User: Which surface of Tail protein X, from Hyphomicrobiales, does this antibody Fv cover?

Target: MPQRVTVQRVGTTLDLLLFRAYGRRGNTSAMLSSAYALNRGIARRGTVLPLLTPVLLPDLDTSKPATKRAAVNLFGDT

Starting antibody: VH: QVQLQESGPGLVAPSQSLSITCTVSGFSLTNYYMNWVRQPPGKGLEWLGMILKEGYAFYNSALKSRLSISKDNSKSQVFLKMNSLHTDDTARYYCARDDDSGMDYWGQGTTLTVSS VL: DIVLTQSPASLSASVGETVTITCRASGNVYNYLAWYQQKQGKSPQLLVYSASSLADGVPSRFSGSGSGTQYSLKINSLQPEDFGSYYCQHYLNAPVTFGGGTKLEIK

Predicted complex (target, then binder):
């Protein structure tokens, strides 16, 4: 089940949150892509996330959101 | 043409503070993690800490209370501060670039001697 | 903290011999393991990263291997310029740690 965290420091990026949770294994492009997929629309907020932004961190051993159903929207719309 | 150059005080008295600057060129500090490593005379390498691209720092667990790492991206400089110096802090101090493949470029190091 | 135990601590070998240095980690480092060479009076230089990938410019007589908690550096056909100290290092997470080092002396 994905971890829920809230941005609590000025200058926080998604990469930083992944590194704090998982070390270098969170620093892969697969993990970053999974984090963007799990947090729909977060890329529009820029690289640096605002304080109190809620973030779901994907599980370490997956490149896909853990809660995504089998009937996935292949065109990215939900 | 990646270059890293450490500069520091050379000789410091016990109980004083250390400040070392690592000046880099050929890359941007916004794209790499940076590490500090020291080596006492005749001894092995000891990791002191790292600063992430975003400016968040991690430290050696045994030294954490005495260390501070910061950087100035616009000046291409990384800073190491260490308080409450002991003679055991006598070592060569290195900065090293981290490109997710270990520490691929090192400075030449600067020697700190802690002595009365 | 992940502790790295290198062995042997020192080693003497002749030019042309093959030597192996080992690094045991106290926990899985998932191939986030590097090897460094340090010649007397010089800065360390990266030899191997990701357990088995050679850094640029490193001669092919060097090779890294291993997984999990057990890693090795092998030097085939030892040359006089290979004299020095060798360190393993994990970079899986913070804190980062180094092994205790291996001093390689050429007979």
């Amino acid at each position: 089940m994905p971890q829920r965290v809230t941005v609590q420091r000025v200058g926080t990026t998604l990469d930083l949150l992944l590194f704090r949770a998982y070390g270098r294994r969170g620093n892969t492009s697969a993990m970053l892509s999974s984090a963007y997929a799990l947090n729909r629309g977060i890329a529009r907020r820029g690289t640096v996330l605002p304080l109190l932004t809620p973030v779901l961190l994907p599980d370490l051993d997956t490149s896909k959101p853990a809660t995504k159903r089998a009937a996935v929207n292949l065109f990215g719309d939900t | 043409q990646v270059q890293l150059q450490e500069s520091g005080p050379g000789l410091v008295a016990p109980s004083q503070s250390l400040s070392i600057t690592c000046t880099v060129s050929g890359f941007s500090l916004t794209n790499y993690y940076m590490n500090w490593v020291r080596q006492p005379p005749g001894k092995g390498l000891e990791w002191l800490g790292m600063i992430l691209k975003e400016g968040y720092a991690f430290y050696n667990s045994a030294l954490k209370s005495r260390l501070s790492i910061s950087k100035d991206n616009s000046k291409s400089q990384v800073f190491l501060k260490m308080n409450s110096l002991h003679t055991d802090d006598t070592a060569r101090y290195y900065c090293a670039r981290d490109d997710d493949s270990g520490m691929d470029y090192w400075g030449q190091g600067t020697t700190l001697t802690v002595s009365s | 903290d992940i502790v790295l135990t290198q062995s042997p601590a020192s080693l003497s070998a002749s030019v042309g011999e093959t030597v192996t240095i080992t690094c045991r980690a106290s926990g899985n480092v998932y191939n986030y393991l590097a090897w460094y060479q340090q010649k007397q009076g010089k800065s360390p230089q990266l030899l191997v990263y990701s357990a088995s990938s050679l850094a640029d410019g490193v001669p092919s007589r060097f090779s890294g291997s291993g997984s999990g908690t057990q890693y090795s550096l092998k030097i085939n056909s030892l040359q006089p310029e290979d004299f020095g100290s060798y360190y393993c290092q994990h970079y899986l997470n913070a804190p980062v740690t180094f092994g205790g080092g291996t001093k390689l002396e050429i007979k």

Advisor: It covers a largely helical patch with exposed hydrophobic side chains, Leu16 and Phe19, near positively charged Arg24 and Arg25. Heavy CDR-H2 lies over the hydrophobic part, heavy Asp98 and Asp100 form salt bridges with Arg24, and the light chain meets both arginines.

Numbering is sequential along each chain, and residues not marked heavy or light are the target's. All structures and effects here come from a prediction model, and real binding may differ.

User: Take methionine in place of heavy Leu52 and lysine in place of heavy Glu54. Is the predicted effect on affinity positive, negative or null?

Advisor: Positive, so this becomes the current lead. In CDR-H2, flexible heavy Met52 keeps leucine's contact with Phe19 and also reaches Leu16. Heavy Lys54 gives up glutamate's hydrogen bond to Thr13 but forms a salt bridge with Asp15 and touches Thr47. Better packing and charge pairing could both contribute.

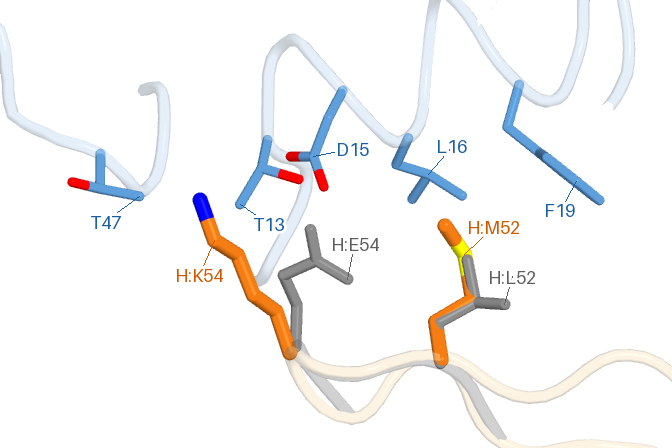
Heavy Met52 and Lys54 near Thr13, Asp15, Leu16 and Phe19, with old side chains gray, new ones orange and target residues blue. Here and below, any dashes link polar atoms that lie close in one sampled model; the discussion ignores those that don't recur across predictions.

User: Categorise this step: asparagine in place of both heavy Tyr33 and heavy Lys54, tryptophan in place of heavy Asp98, and phenylalanine in place of light Leu92.

Advisor: Strongly affinity-reducing, as predicted. No reliable pose emerges. Heavy Tyr33's ring against Phe19 and Arg24 is gone, as are the charges pairing with Asp15 and Arg24. Light Leu92 had rested on Arg25, but no single change can be blamed.

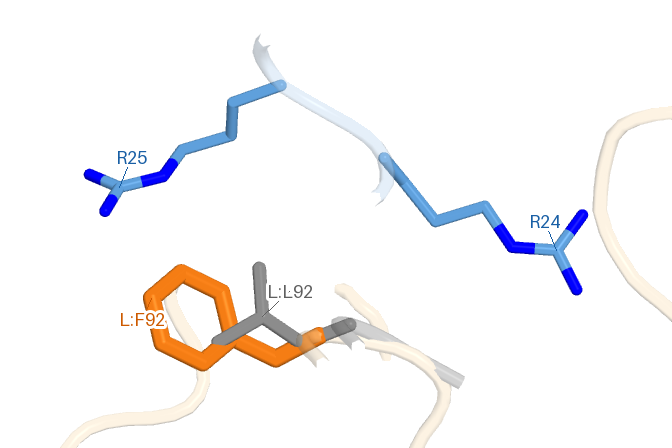
Light Phe92, overlaid on the earlier pose, beside Arg24 and Arg25.

User: True or false: methionine in place of heavy Phe58, with threonine in place of light Tyr91, would outperform the current lead.

Advisor: False, it is expected to underperform. Heavy Phe58 spans Leu16, Phe19 and Arg20, whereas methionine reaches only Phe19. Light Thr91 keeps the backbone hydrogen bond to Arg24 without tyrosine's packing, and heavy Met50 loses Phe19. Thinner coverage of the hydrophobic patch may be the cost.

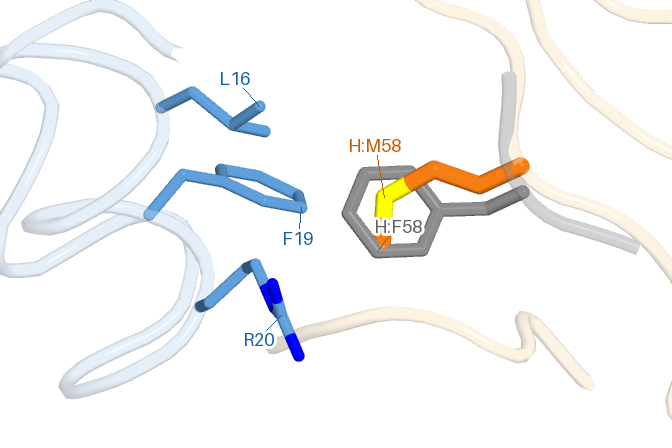
Heavy Met58 with Leu16, Phe19 and Arg20.

User: Predict how phenylalanine in place of heavy Tyr56 and leucine in place of light Asn93 affect target engagement.

Advisor: Probably weaker engagement. Heavy Phe56 still lies against Leu16 and contacts Arg9, but lacks the hydroxyl for tyrosine's hydrogen bonds to Arg9 and Arg20. Light position 93 only grazes the target either way, so the hydroxyl is the likelier explanation.

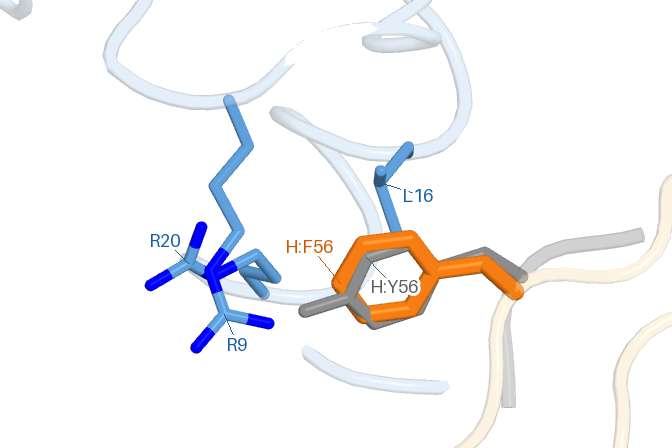
Heavy Phe56 with Arg9, Leu16 and Arg20.

User: Verdict on serine in place of light Tyr30 and glycine in place of light Tyr49?

Advisor: Neutral, in the prediction, so the current lead stays. Light Ser30 only brushes Arg25, where tyrosine packed, and heavy Tyr33 loses contact with Phe19. Light position 49, in the framework, has no lasting target contact. Both replaced rings seem dispensable here.

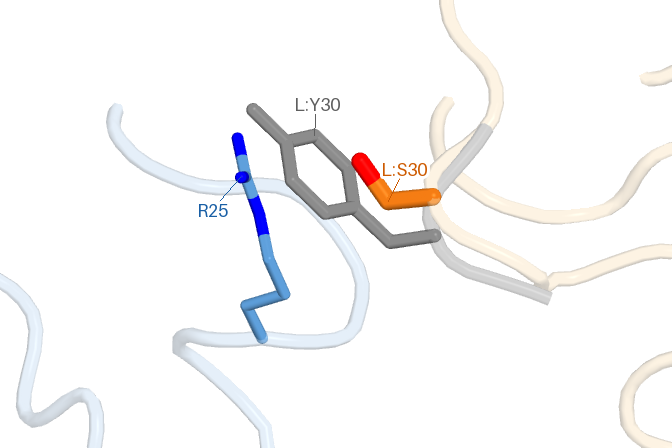
Light Ser30 beside Arg25.

User: With histidine in place of both light Tyr49 and light Asn93, is the modelled effect on affinity positive, negative or null?

Advisor: Null, and neither is kept. Light His49 stays off the target and light His93 just skims Gly23, which suggests both are peripheral. Light Tyr32 picks up Ala66 while heavy Lys54 lets go of Thr13.

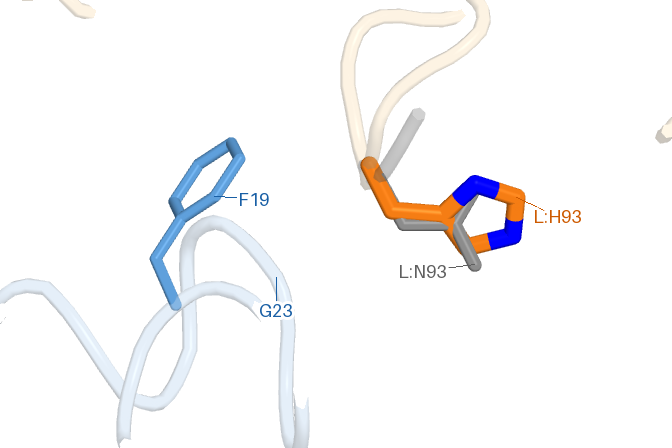
Light His93 near Phe19 and Gly23.

User: How would you categorise serine in place of light Tyr32 and threonine in place of light Ser50?

Advisor: Sharply affinity-reducing, by the model, which cannot settle on a pose. In CDR-L1, light Tyr32 lies against Arg24 and Arg25, and aromatic faces suit arginine's flat, charged end. Serine offers no such surface. Light Ser50 makes no persistent contact, so the missing ring is the main suspect.

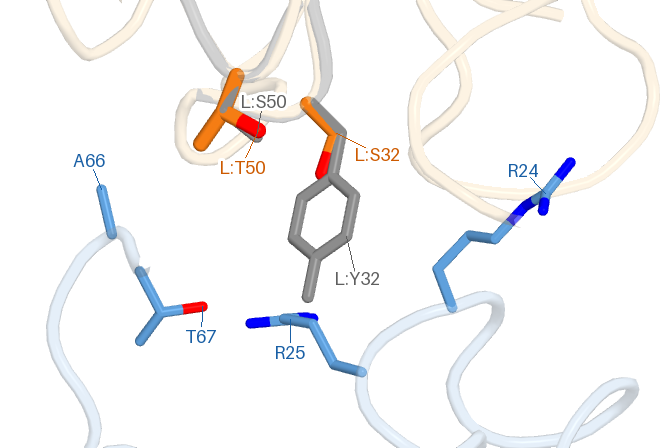
Light Ser32 and Thr50, overlaid on the earlier pose, with Arg24, Arg25, Ala66 and Thr67.

User: Consider tyrosine in place of heavy Phe58, valine in place of both heavy Ser101 and light Tyr32, and methionine in place of light Leu92. True or false: this beats the current lead.

Advisor: False, it is predicted to fall far behind, with no trustworthy placement. Heavy Ser101 was off the interface, but the others all touched the target. Valine's failure to replace the ring against Arg24 and Arg25 is a plausible cause, though not an isolated one.

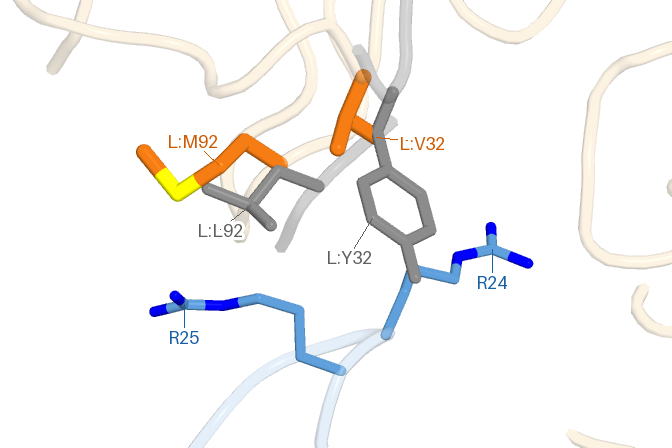
Light Met92 and Val32, overlaid on the earlier pose, near Arg24 and Arg25.

User: Predict engagement with serine in place of heavy Tyr33, isoleucine in place of heavy Ser101, methionine in place of light Tyr30 and arginine in place of light Tyr32.

Advisor: Probably much weaker, and the pose is unresolved. The rings of heavy Tyr33 and light Tyr32 both leave Arg24. Light Arg32 would also bring positive charge toward Arg24 and Arg25, possibly adding repulsion.

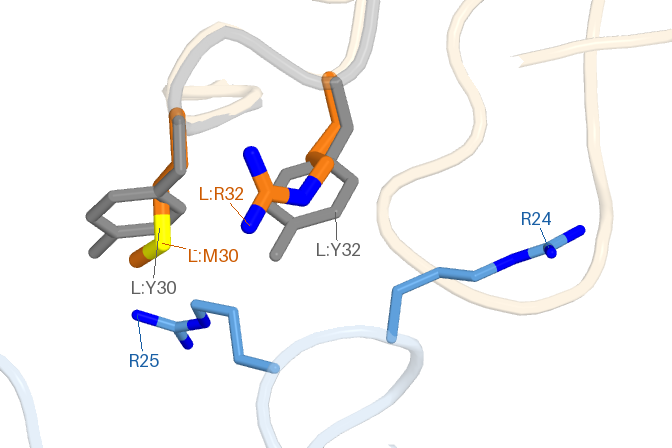
Light Arg32 and Met30, overlaid on the earlier pose, near Arg24 and Arg25.

User: Your verdict on leucine in place of heavy Met52, histidine in place of heavy Lys54, and glutamine in place of both light Tyr30 and light Leu92?

Advisor: Highly detrimental, as computed. The antibody shifts. Heavy Leu52 trades Leu16 for Asp15, and heavy His54 makes a backbone hydrogen bond with Asp15 but no salt bridge. Neither glutamine packs on Arg25, and heavy Asp100 loses its salt bridge to Arg24. New contacts around Asn27 apparently cannot compensate.

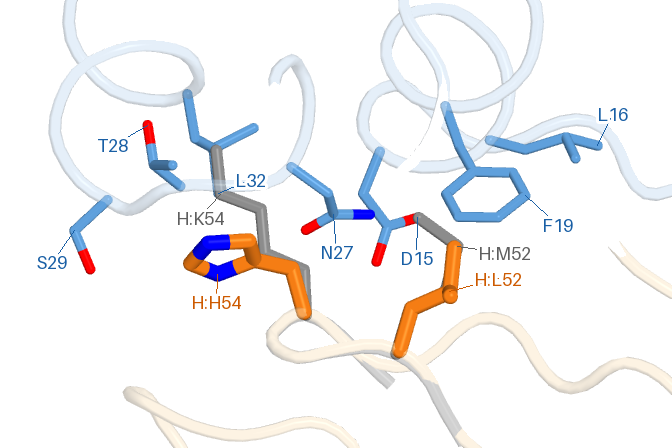
Heavy His54 and Leu52 with Asp15, Leu16, Phe19, Asn27 and Leu32.

User: Is the expected effect on affinity positive, negative or null for isoleucine in place of heavy Met52 and glutamate in place of heavy Lys54?

Advisor: Strongly negative, without a dependable pose. Glutamate puts a like charge where lysine paired with Asp15, and branched isoleucine may fit Leu16 and Phe19 less well than methionine. The starting antibody has a pose with that same glutamate, so charge alone seems an incomplete explanation.

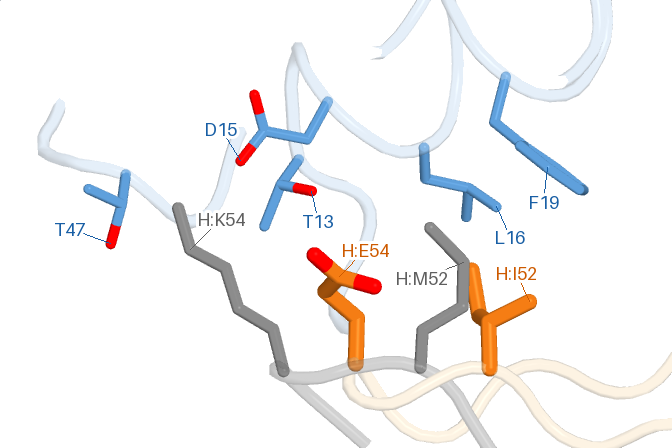
Heavy Glu54 and Ile52 with Thr13, Asp15, Leu16 and Phe19.

User: Categorise phenylalanine in place of heavy Tyr33 with tryptophan in place of heavy Phe58.

Advisor: Affinity-enhancing, in the prediction, and both enter the current lead. Heavy Phe33, in CDR-H1, retains Phe19 and Arg24, although Asn27 loses its hydrogen bonds to this position and heavy Asp100. Heavy Trp58 meets Leu16, Phe19 and Arg20 as before. Its broader ring may cover them better, but the contacts alone don't explain the gain.

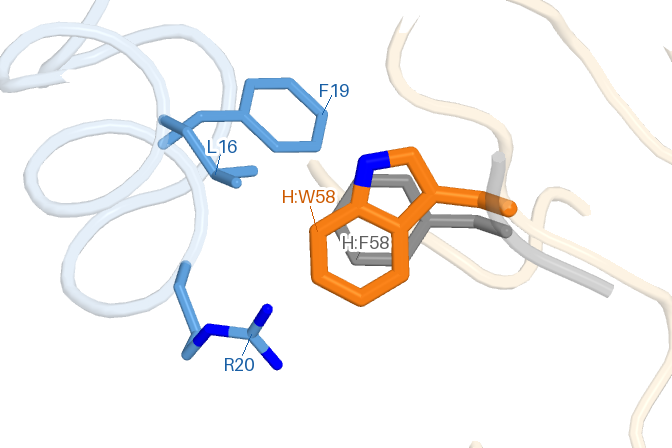
Heavy Trp58 with Leu16, Phe19 and Arg20.

User: True or false: isoleucine in place of heavy Tyr56 and valine in place of light Tyr30 would outperform the current lead.

Advisor: False, the model puts it far below. The pose moves, heavy Ile56 keeps Leu16 but loses the hydrogen bonds to Arg9 and Arg20, and light Val30 hardly reaches Arg25. Since serine was tolerated at light position 30, losing heavy Tyr56 probably matters more.

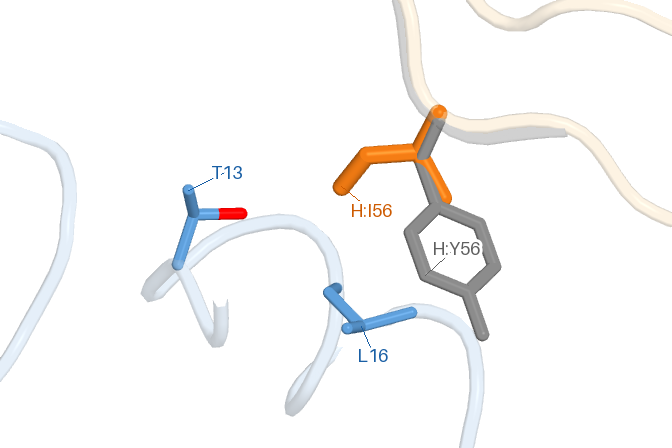
Heavy Ile56 near Thr13 and Leu16.

User: What would you predict for engagement with tryptophan in place of heavy Asp98 and isoleucine in place of light Leu92?

Advisor: Probably far weaker, with no convincing pose. Tryptophan replaces a CDR-H3 salt bridge to Arg24 with uncharged bulk. Isoleucine's branching might also disturb light position 92, whose backbone bonds to that of Arg24.

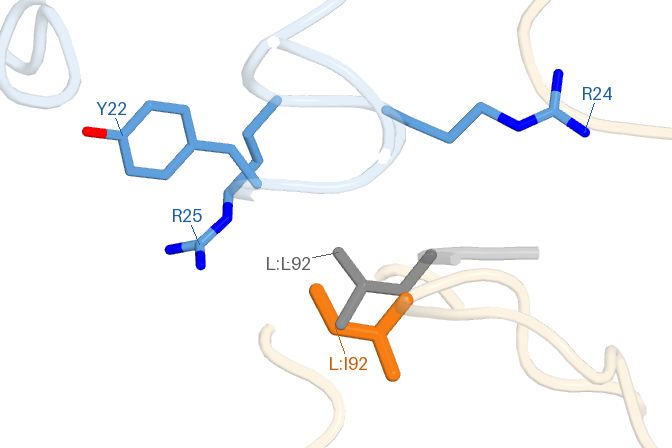
Light Ile92, overlaid on the earlier pose, with Tyr22, Arg24 and Arg25.

User: Verdict on asparagine in place of heavy Asp99, glycine in place of light Tyr91, phenylalanine in place of light Leu92 and serine in place of light Val96?

Advisor: Beneficial, as modelled, and all four join the current lead. The pose shifts, with light Phe92 packing on Tyr22 instead of Arg25 and light Ala94 reaching Phe19. Light Gly91 sheds tyrosine's packing, yet both CDR-L3 backbone hydrogen bonds to Arg24 survive. Heavy Asn99 and light Ser96 make no sustained contact. Glycine may let the loop resettle, but light Phe92 also appeared in a much poorer variant, so credit belongs to the combination.

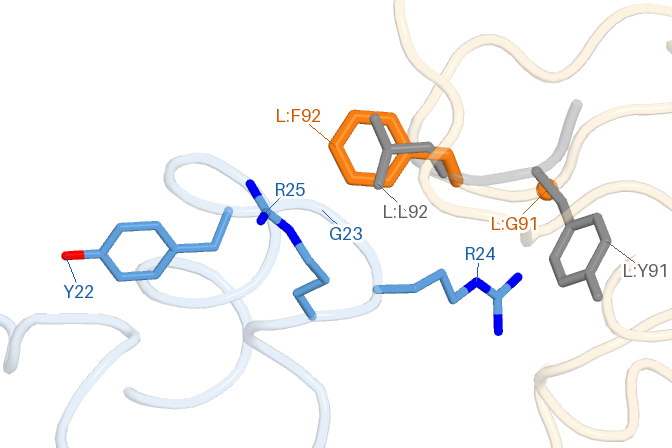
Light Phe92 and Gly91 with Tyr22, Gly23, Arg24 and Arg25.

User: With glutamate in place of heavy Tyr56 and aspartate in place of light Tyr32, is the computed effect on affinity positive, negative or null?

Advisor: Heavily negative, and no credible pose results. Acids might seem suited to arginines, but heavy Tyr56 packed on Leu16 while bonding to Arg20, and light Tyr32 supported Arg24 and Arg25. Charge apparently cannot stand in for one or both rings.

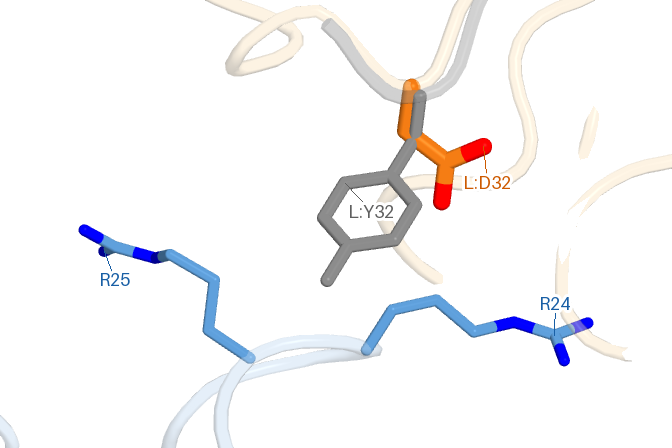
Light Asp32, overlaid on the earlier pose, near Arg24 and Arg25.

User: Which design comes out best, and what does this target want?

Advisor: The best carries heavy Phe33, Met52, Lys54, Trp58 and Asn99 with light Gly91, Phe92 and Ser96. It is predicted to bind far better than the start, with moderate confidence in its interface.

Final antibody: VH: QVQLQESGPGLVAPSQSLSITCTVSGFSLTNYFMNWVRQPPGKGLEWLGMIMKKGYAWYNSALKSRLSISKDNSKSQVFLKMNSLHTDDTARYYCARDNDSGMDYWGQGTTLTVSS VL: DIVLTQSPASLSASVGETVTITCRASGNVYNYLAWYQQKQGKSPQLLVYSASSLADGVPSRFSGSGSGTQYSLKINSLQPEDFGSYYCQHGFNAPSTFGGGTKLEIK

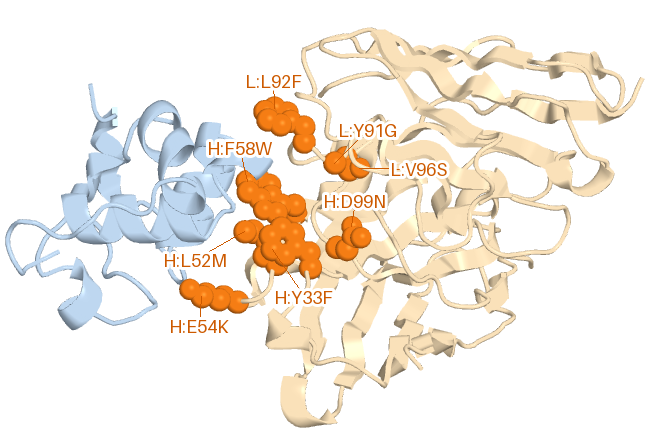
The final complex, with the target pale blue, the antibody pale orange and changed side chains as orange spheres.

Although changes were never tested singly, the predictions favor broad hydrophobic cover over Leu16 and Phe19, from methionine at heavy 52 and aromatic rings at heavy 33 and 58. Beside these, they favor lysine at heavy 54 for Asp15, and tyrosine at heavy 56 for packing and hydrogen bonding.

Around Arg24, they favor aspartates at heavy 98 and 100, a ring at light 32, and backbone hydrogen bonds from light 91 and 92, with phenylalanine reaching Tyr22 in the remodelled loop. Light 30, 49 and 93 look more permissive. Avoid removing the rings at heavy 33, heavy 56 or light 32, even for a complementary charge, and avoid giving up the salt bridges to Asp15 and Arg24.